# Fitting a minibinder to a helix and its flanking loops on a Verrucomicrobiota epimerase

The site on this Verrucomicrobiota epimerase posed a mixed chemical problem. Tryptophan and leucine side chains offered greasy surface to bury, while nearby arginines and backbone groups needed polar partners if they were to give up water. An 81-residue minibinder had to accommodate both. All structures and outcomes here reflect a prediction model's view of the interface, and none was measured in a lab.

Target sequence: MKFAVAGASGLVGRALAVFLRTQGHEVLRLVRREAAAGDELFWDPAKGALDAAALRGADVIVNLAGEDIAEGRWTASRRDAIRGSRVHATRTLVAAVEKMKHRPHLLVNASASGFYGARGDTVLDEAGPRGDGFLAEVCEAWEREALAARELGLRVALMRFGMVLSPEGGVLARLLPAFRGGRGGRLGDGRQWVSWALADDAVGAIYHAVLSQACEGPVNAASPNPVTGAEFAATLARVLGKAAWLNAPAWALRLKFGAAFADGLLLASQRLMPERLLDSGFIFRHARLEAALRHVLGK

Starting binder: MRRGEKIKALLMILVPDDDEDFEGLTEDLTEEDYDEFIREHGPEFGRRLFQRSKGKDPDDPEGQEEIIEIFLELVDEFARR

Structure prediction before any mutation:
């Protein structure tokens, strides 16, 4: 098959492109800079610019495009960029698909566990309603833009990722220096649920959605074994063989990172169950946190 | 805890994780002393910071600078206790 991938330079996108090629698929990477290779296509989602003819032969579109939510303080300007980058990219992709003579049959579109907002201990399957807050609003708008592709005859899978764990990027990469130095600790009171997956399983879940017609609409893409923030910190410290007692109260996180980022991302409790993936036969390679961390950290 | 140790504990919150100054701040603190101090005084410190910071936006850079000034005043006050 031929895949067109937006956001191919991000954490999941890079891993996905490699995986798809090793499976014998063609991958066209949509890039916002001048194309440097034959497998790249320039596009400008901020201006709605994407050459529909250049997508010719694509069977599947995977949209992972969006500004990194973990980069910087969430000022009003930054929130606008996070929201706009996702909405504009998705709208641009759907508009290009509408113009194609032979359309792909599937859009796999990123979303996030942030769709659910902070929900305490409540177990969240894909039937759960949208929560409150900035990320919930962003995810709802993002998903609405992707669902417009149904009107064009595409199947749409909305991948609601938990925290994707990799030493190469994301939250884990940001935590590693402190934990390796013996200066790690839990964030807040550590009672928040952290729904997570290794990057390899995030990629596997995307590919499973390509192969399984049951993956339509929202799909929680996180391990069936979420942990509390306290468990996460303790497990990471144990894997690294380091002390982890420099715990940060919530007010300290709000001072250091801003209230919006701390409350909406670091402290938000989201206890996901990946019902759609499990019911359709997806098997997580790394379903439990300690073994998963040992795998990716070489321990 | 001595006044210097209280100051160190509160300042550790603001120092970047990989900063050499951060490492110097933690050399003389034990896990038990840090945990006890934060558990015993952290909630009150947070409440006072919140009260004094009303009307200042922690998501805005200027608001954050104002809150940091208030934070430093509170560090000095709590160190005297």
């Amino acid at each position: 098959m031929k895949f067109a991938v937006a956001g191919a330079s991000g954490l999941v996108g890079r891993a996905l492109a490699v995986f798809l090629r090793t499976q014998g698929h063609e991958v066209l990477r949509l890039v916002r800079r001048e194309a440097a290779a034959g497998d790249e296509l320039f596009w400008d989602p901020a201006k709605g610019a994407l050459d529909a003819a250049a997508l010719r032969g694509a069977d599947v579109i995977v949209n992972l495009a969006g500004e990194d939510i973990a980069e910087g303080r969430w000022t009003a300007s930054r929130r606008d960029a996070i929201r706009g980058s996702r909405v504009h990219a998705t709208r641009t992709l759907v508009a290009a698909v509408e113009k194609m003579k032979h359309r792909p049959h599937l859009l796999v579109n990123a979303s996030a566990s942030g769709f659910y907002g902070a929900r305490g201990d409540t177990v969240l399957d894909e039937a759960g309603p949208r929560g409150d807050g900035f990320l919930a609003e962003v995810c709802e708008a993002w998903e609405r833009e992707a669902l417009a592709a149904r009107e064009l005859g595409l199947r749409v899978a909305l991948m609601r990722f938990g925290m994707v764990l990799s030493p190469e990027g994301g939250v884990l990469a940001r935590l590693l220096p402190a934990f390796r130095g013996g200066r790690g600790g839990r964030l807040g009171d550590g009672r928040q649920w952290v729904s997570w997956a290794l990057a390899d399983d995030a990629v596997g879940a995307i590919y499973h959605a390509v192969l399984s017609q049951a993956c339509e609409g929202p799909v929680n893409a996180a391990s069936p074994n979420p942990v509390t923030g306290a468990e996460f910190a303790a497990t990471l410290a144990r894997v690294l063989g380091k002390a982890a007692w420099l715990n940060a109260p919530a007010w300290a996180l709000r001072l250091k990172f801003g209230a919006a980022f701390a409350d909406g991302l670091l402290l938000a409790s989201q206890r996901l169950m990946p019902e759609r993936l499990l019911d359709s036969g997806f098997i997580f390679r790394h379903a439990r946190l300690e073994a998963a961390l040992r795998h990716v950290l070489g321990k | 805890m001595r006044r210097g140790e209280k100051i160190k504990a509160l300042l550790m919150i603001l120092v970047p994780d990989d900063d050499e100054d951060f490492e110097g701040l933690t050399e003389d603190l034990t896990e038990e002393d840090y945990d006890e101090f934060i558990r015993e005084h952290g909630p009150e410190f947070g409440r006072r910071l919140f009260q004094r910071s009303k009307g200042k936006d922690p998501d805005d850079p200027e608001g954050q600078e104002e809150i940091i000034e208030i934070f430093l005043e509170l560090v000095d006050e709590f160190a005297r206790r």

Each candidate was made from the baseline, the best design up to that point, and compared with it. Among the residues discussed, those numbered 73 and above are the target's, and the rest are the binder's.

## Binder helices 2 and 4

F22V+I68Y was predicted to stabilize the complex. In helix 2, Phe22 had lain against the target's Arg183 and Leu246, and the smaller valine kept only Arg183. In helix 4, Tyr68 covered Leu255 as isoleucine had, while nearby Gln64 lost its hydrogen bonds to the target. These contacts did not explain the gain. Both swaps entered the baseline.

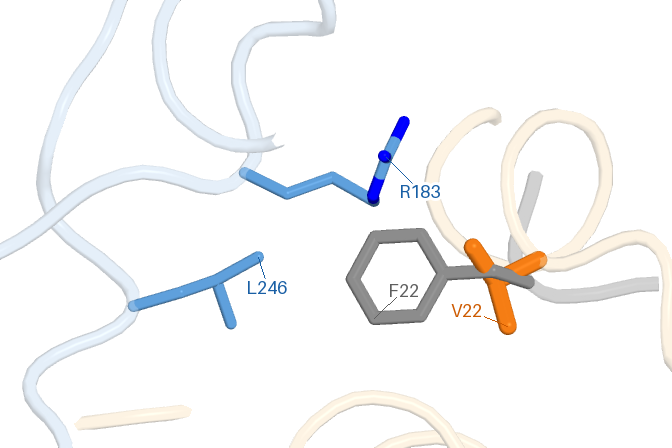
F22V beside target Arg183 and Leu246, with the old side chain gray, the new one orange and target residues blue. These views use one predicted model apiece and draw its polar contacts as dashes; the description keeps to bonds found in a majority of the models.

## The loop before helix 4 and its neighbors

In the D59S+F71Y candidate, predicted recognition of the target was far poorer, and the binder could not be placed reliably. Asp59, in the loop, had formed a salt bridge with the target's Arg79 and hydrogen bonds to the backbone of Ala259 and Ala260. Phe71 had rested against Trp251 and Leu255. Serine removed a charge and tyrosine added a hydroxyl at a greasy contact, either of which could have been costly.

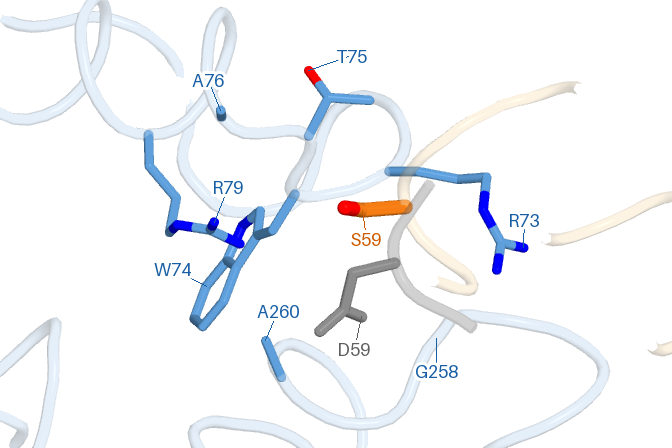
D59S with target residues including Arg73, Arg79 and Ala260.

With D59E+I67Y, binding dropped sharply, per the model, again leaving the binder's position uncertain. Glutamate kept the charge of Asp59 but lengthened its reach, and tyrosine added bulk where Ile67 had met Leu255. Either might have upset a close fit.

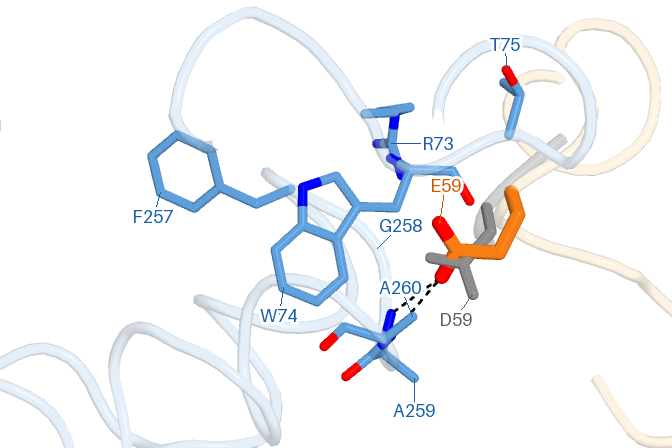
D59E with target residues including Arg73, Ala259 and Ala260.

## The target's Arg183 and the loop around Trp245

Under E23M+E31D, predicted affinity went down steeply. Glu23 in helix 2 had only grazed Arg183, and methionine made no lasting contact. Asp31 in helix 3 met Trp245 as glutamate had. Thr26 gained a hydrogen bond to Arg183, but Leu11, Val15 and Val22 lost contacts with Trp251, Ala252 and Arg183, respectively, suggesting a wider loosening.

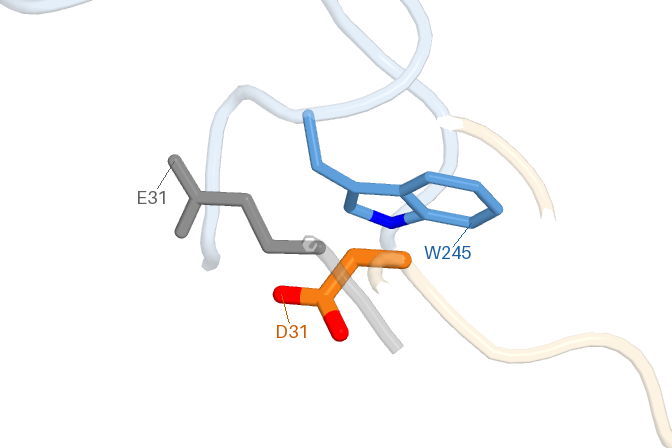
E31D beside target Trp245.

When introduced, E23M+Y34N impaired modelled binding. Met23 again found no stable partner. In helix 3, Asn34 preserved Tyr34's hydrogen bond to the Asn247 backbone and still touched Trp245 and Leu246. Leu14 and Ile38 gained contacts along the target loop, but Leu14 and Leu49 left Trp251, which may have been the greater loss.

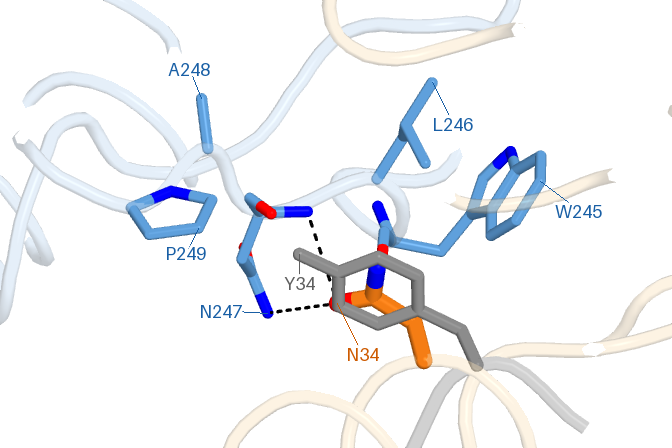
Y34N along the target stretch from Trp245 to Pro249.

Y34K+F45Q was predicted to destabilize the complex severely, and no dependable binding arrangement emerged. Both swaps in helix 3 replaced rings with flexible polar chains. Tyr34 had lined the Trp245 loop and Phe45 had leaned on Trp251, so lost hydrophobic cover was a plausible cause.

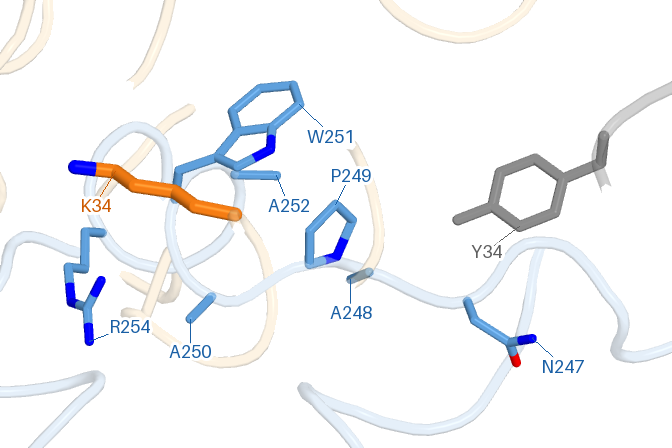
Y34K, laid onto the earlier design's pose, with target residues including Asn247, Pro249 and Trp251.

## The target's Arg73 and the helix carrying Trp251

In the E31P+Q64H candidate, predicted recognition improved over the baseline. Pro31 kept the contact with Trp245. In helix 4, Gln64 had merely rested against Arg73, whereas His64 hydrogen-bonded to it and to the Leu255 backbone, and also nestled against Leu255. A compact ring able to donate and accept hydrogen bonds probably suited this polar edge, although proline may have contributed too. Both swaps were carried forward.

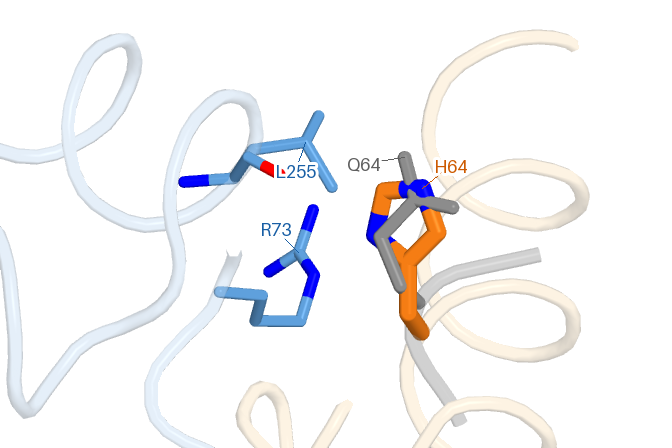
Q64H with target Arg73 and Leu255.

With V15I+G46F, binding fell heavily, per the model. Ile15, in the loop after helix 1, kept valine's contacts with Ala252, Leu255 and Lys256. Phe46 in helix 3 pressed against Trp251, which glycine had hardly reached. However, Leu11 and Phe71 lost Trp251, and the salt bridge that Glu23 made with Arg183 in this baseline broke. The added bulk may have wedged the surfaces apart.

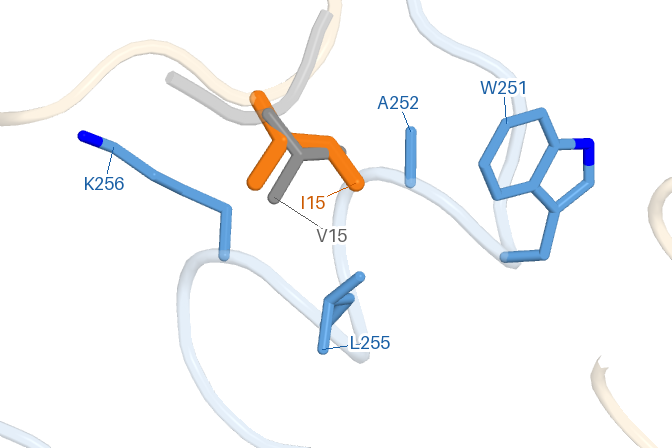
V15I with target Trp251, Ala252, Leu255 and Lys256.

Under R2S+G46A, predicted affinity went up. Position 2, in the opening loop, had no persistent target contact with either residue. Ala46 turned glycine's marginal approach to Trp251 into a real contact. Its methyl group probably filled a small gap, and alanine also favors a helix, though an indirect effect of Ser2 could not be excluded. Both swaps joined the baseline.

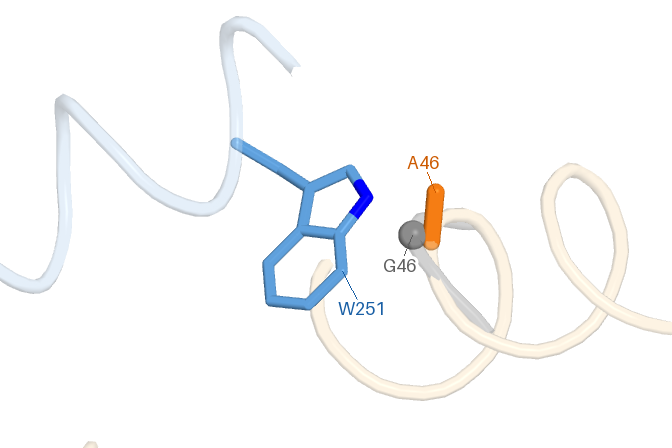
G46A beside target Trp251.

P16A+L49F had essentially no effect on modelled binding, and the baseline stayed. Unlike proline, Ala16 made a backbone hydrogen bond to Lys256, and Asp19 gained a salt bridge with Arg183. Phe49 in helix 3 met Trp251 as leucine had, but Leu14 and Ala46 lost that tryptophan and Val15 lost Lys256. Gains and losses appeared to cancel.

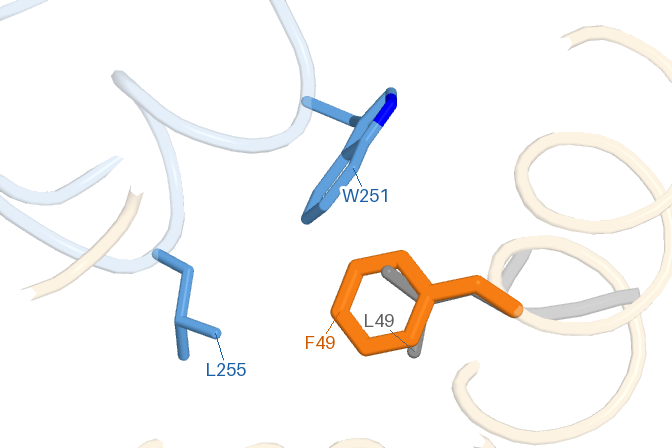
L49F with target Trp251 and Leu255.

## The target loop from Trp245 to Pro249, and Leu255

Y34F+I38E left the predicted stability about unchanged and was not adopted. Phe34 lost the hydrogen bond to Asn247 but still lay against that residue and Trp245, and added Leu246. Glu38 gave up isoleucine's faint touch on Pro249. The tyrosine hydroxyl thus seemed dispensable, at least in this pairing.

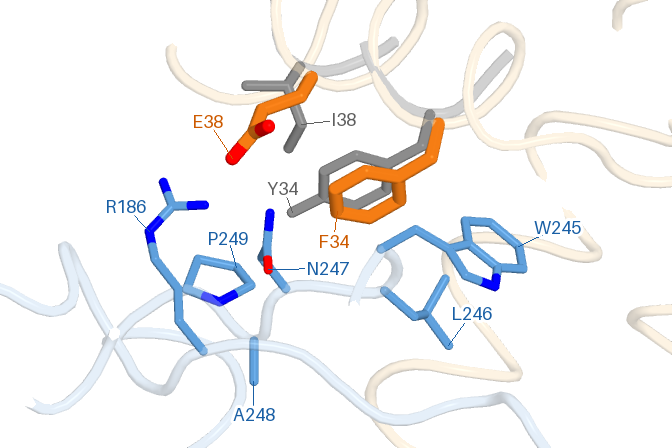
Y34F+I38E with target residues including Trp245, Leu246, Asn247 and Pro249.

In the I13T+Y68L candidate, predicted recognition was poorer. Thr13 in helix 1 still met Leu246, though with a more polar side chain than isoleucine. Leu68 only brushed Leu255, which tyrosine had covered, and Val15 lost Lys256. Thinner hydrophobic cover may have outweighed new contacts from Thr26 and Asp59.

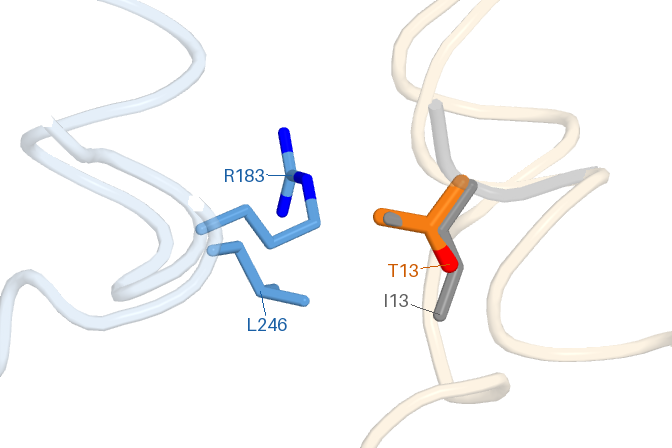
I13T with target Arg183 and Leu246.

With L14I+I67Q, binding dropped, per the model. Leu14 in helix 1 had fitted against Pro249 and Trp251, but isoleucine, which branches closer to the backbone, only skimmed them. Polar Gln67 kept little of Ile67's contact with Leu255. His64 lost its packing there too, and Asp59 its packing with Ala259, consistent with a looser fit.

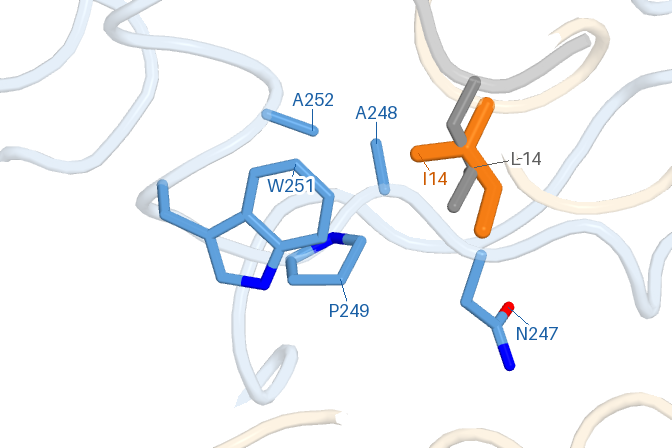
L14I with target residues including Pro249, Trp251 and Ala252.

## The target's Arg79 and the binder loop facing it

Under D59Y+F71I, predicted affinity went down drastically, and the model found no convincing placement. Bulky, neutral tyrosine could not reproduce Asp59's salt bridge with Arg79, and isoleucine removed the ring that had spanned Trp251 and Leu255. The two effects could not be separated.

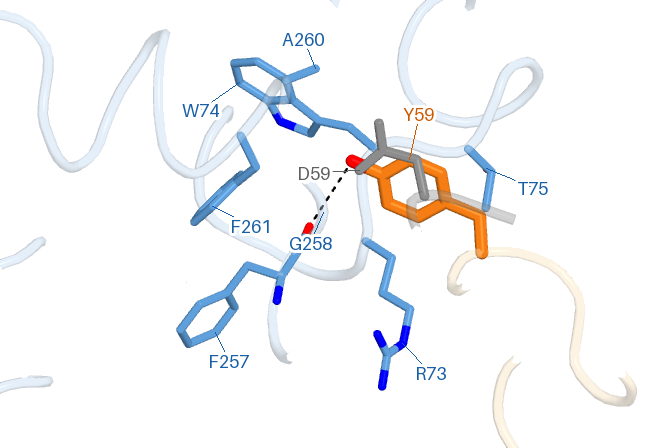
D59Y with target residues including Arg73, Gly258 and Ala260.

L14F+D59E greatly impaired modelled binding. Glu59 kept the backbone hydrogen bonds to Ala259 and Ala260 but lost the Arg79 salt bridge, suggesting that charge alone was not enough. Phe14 spread along the Leu246 to Pro249 stretch and onto Ala252, leaving Trp251. Val22, Leu49 and Tyr68 also lost contacts.

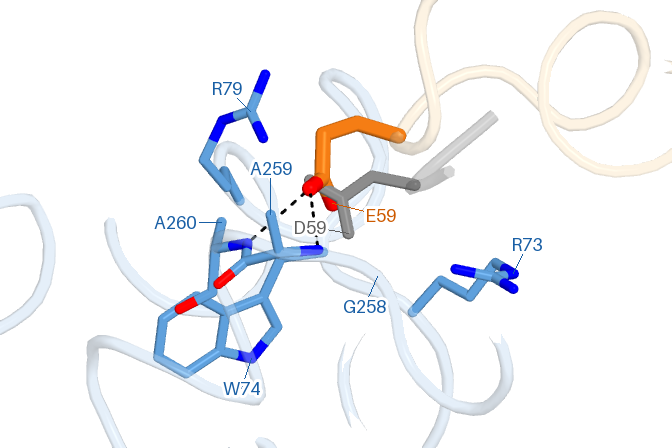
D59E with target residues including Arg79, Ala259 and Ala260.

## Helices 3 and 4 against the target's Trp251 and Leu255

I38L+A46V was predicted to destabilize the complex. Leu38 lost the marginal contact with Pro249, while Val46 met Trp251 as alanine had. The contacts explained little, but valine is bulkier and less suited to a helix, and the earlier Phe46 candidate had also hinted at limited room.

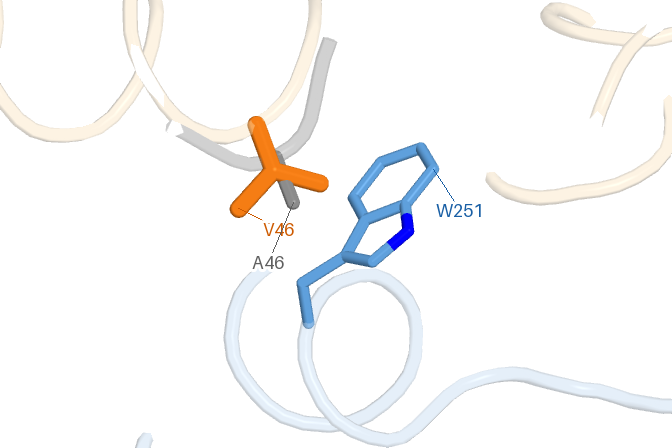
A46V beside target Trp251.

In the H64W+Y68V candidate, predicted recognition was much poorer. Trp64 still lay against Arg73 and bonded to the Leu255 backbone, but lost histidine's hydrogen bond to Arg73 and its packing with Leu255. Val68 scarcely reached Leu255. Together, the swaps probably left that leucine underprotected.

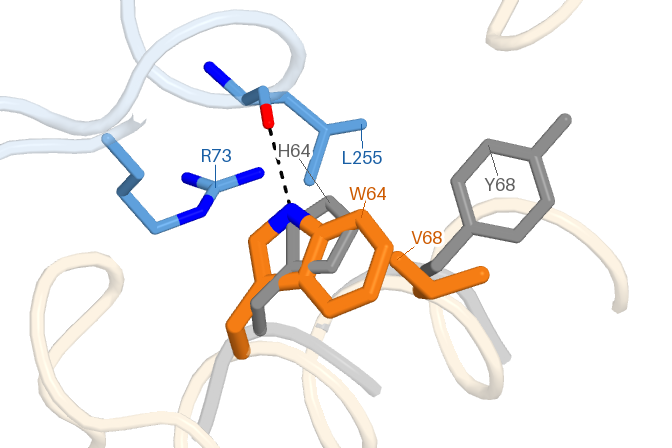
H64W+Y68V with target Arg73 and Leu255.

## What the predictions favored at this site

The best design carried R2S+F22V+E31P+G46A+Q64H+I68Y. It was predicted to bind far better than the start, with a confidently modelled interface.

Final binder: MSRGEKIKALLMILVPDDDEDVEGLTEDLTPEDYDEFIREHGPEFARRLFQRSKGKDPDDPEGHEEIYEIFLELVDEFARR

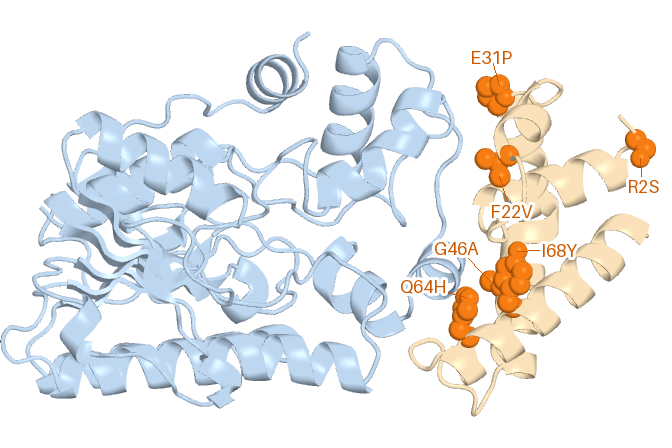
The final complex, with the target pale blue, the binder pale orange and side chains that differ from the start as orange spheres.

Because swaps came in pairs, the preferences at single positions remained inferences. The predictions favored a close hydrophobic enclosure of the target's Trp251 and Leu255. Binder Leu11, Leu14, Phe45, Ala46 and Leu49 surrounded the tryptophan, Val15, Ile67 and Tyr68 covered the leucine, and Phe71 bridged the two. Position 46 did best with alanine, and position 68 with a large aromatic ring.

Around that core, they favored precisely sized polar partners: Asp59 for Arg79 and the Ala259 and Ala260 backbone, His64 for Arg73 and the Leu255 backbone, and acidic Glu23 near Arg183. Along the Trp245 loop, they favored an aromatic ring at position 34, with or without a hydroxyl, flanked by nonpolar Ile13 and Pro31.

The changes to avoid, on these predictions, were replacing Asp59, even with glutamate, enlarging position 46 beyond alanine, reshaping Leu14, shrinking Tyr68, and adding polar groups at positions 45, 67 or 71.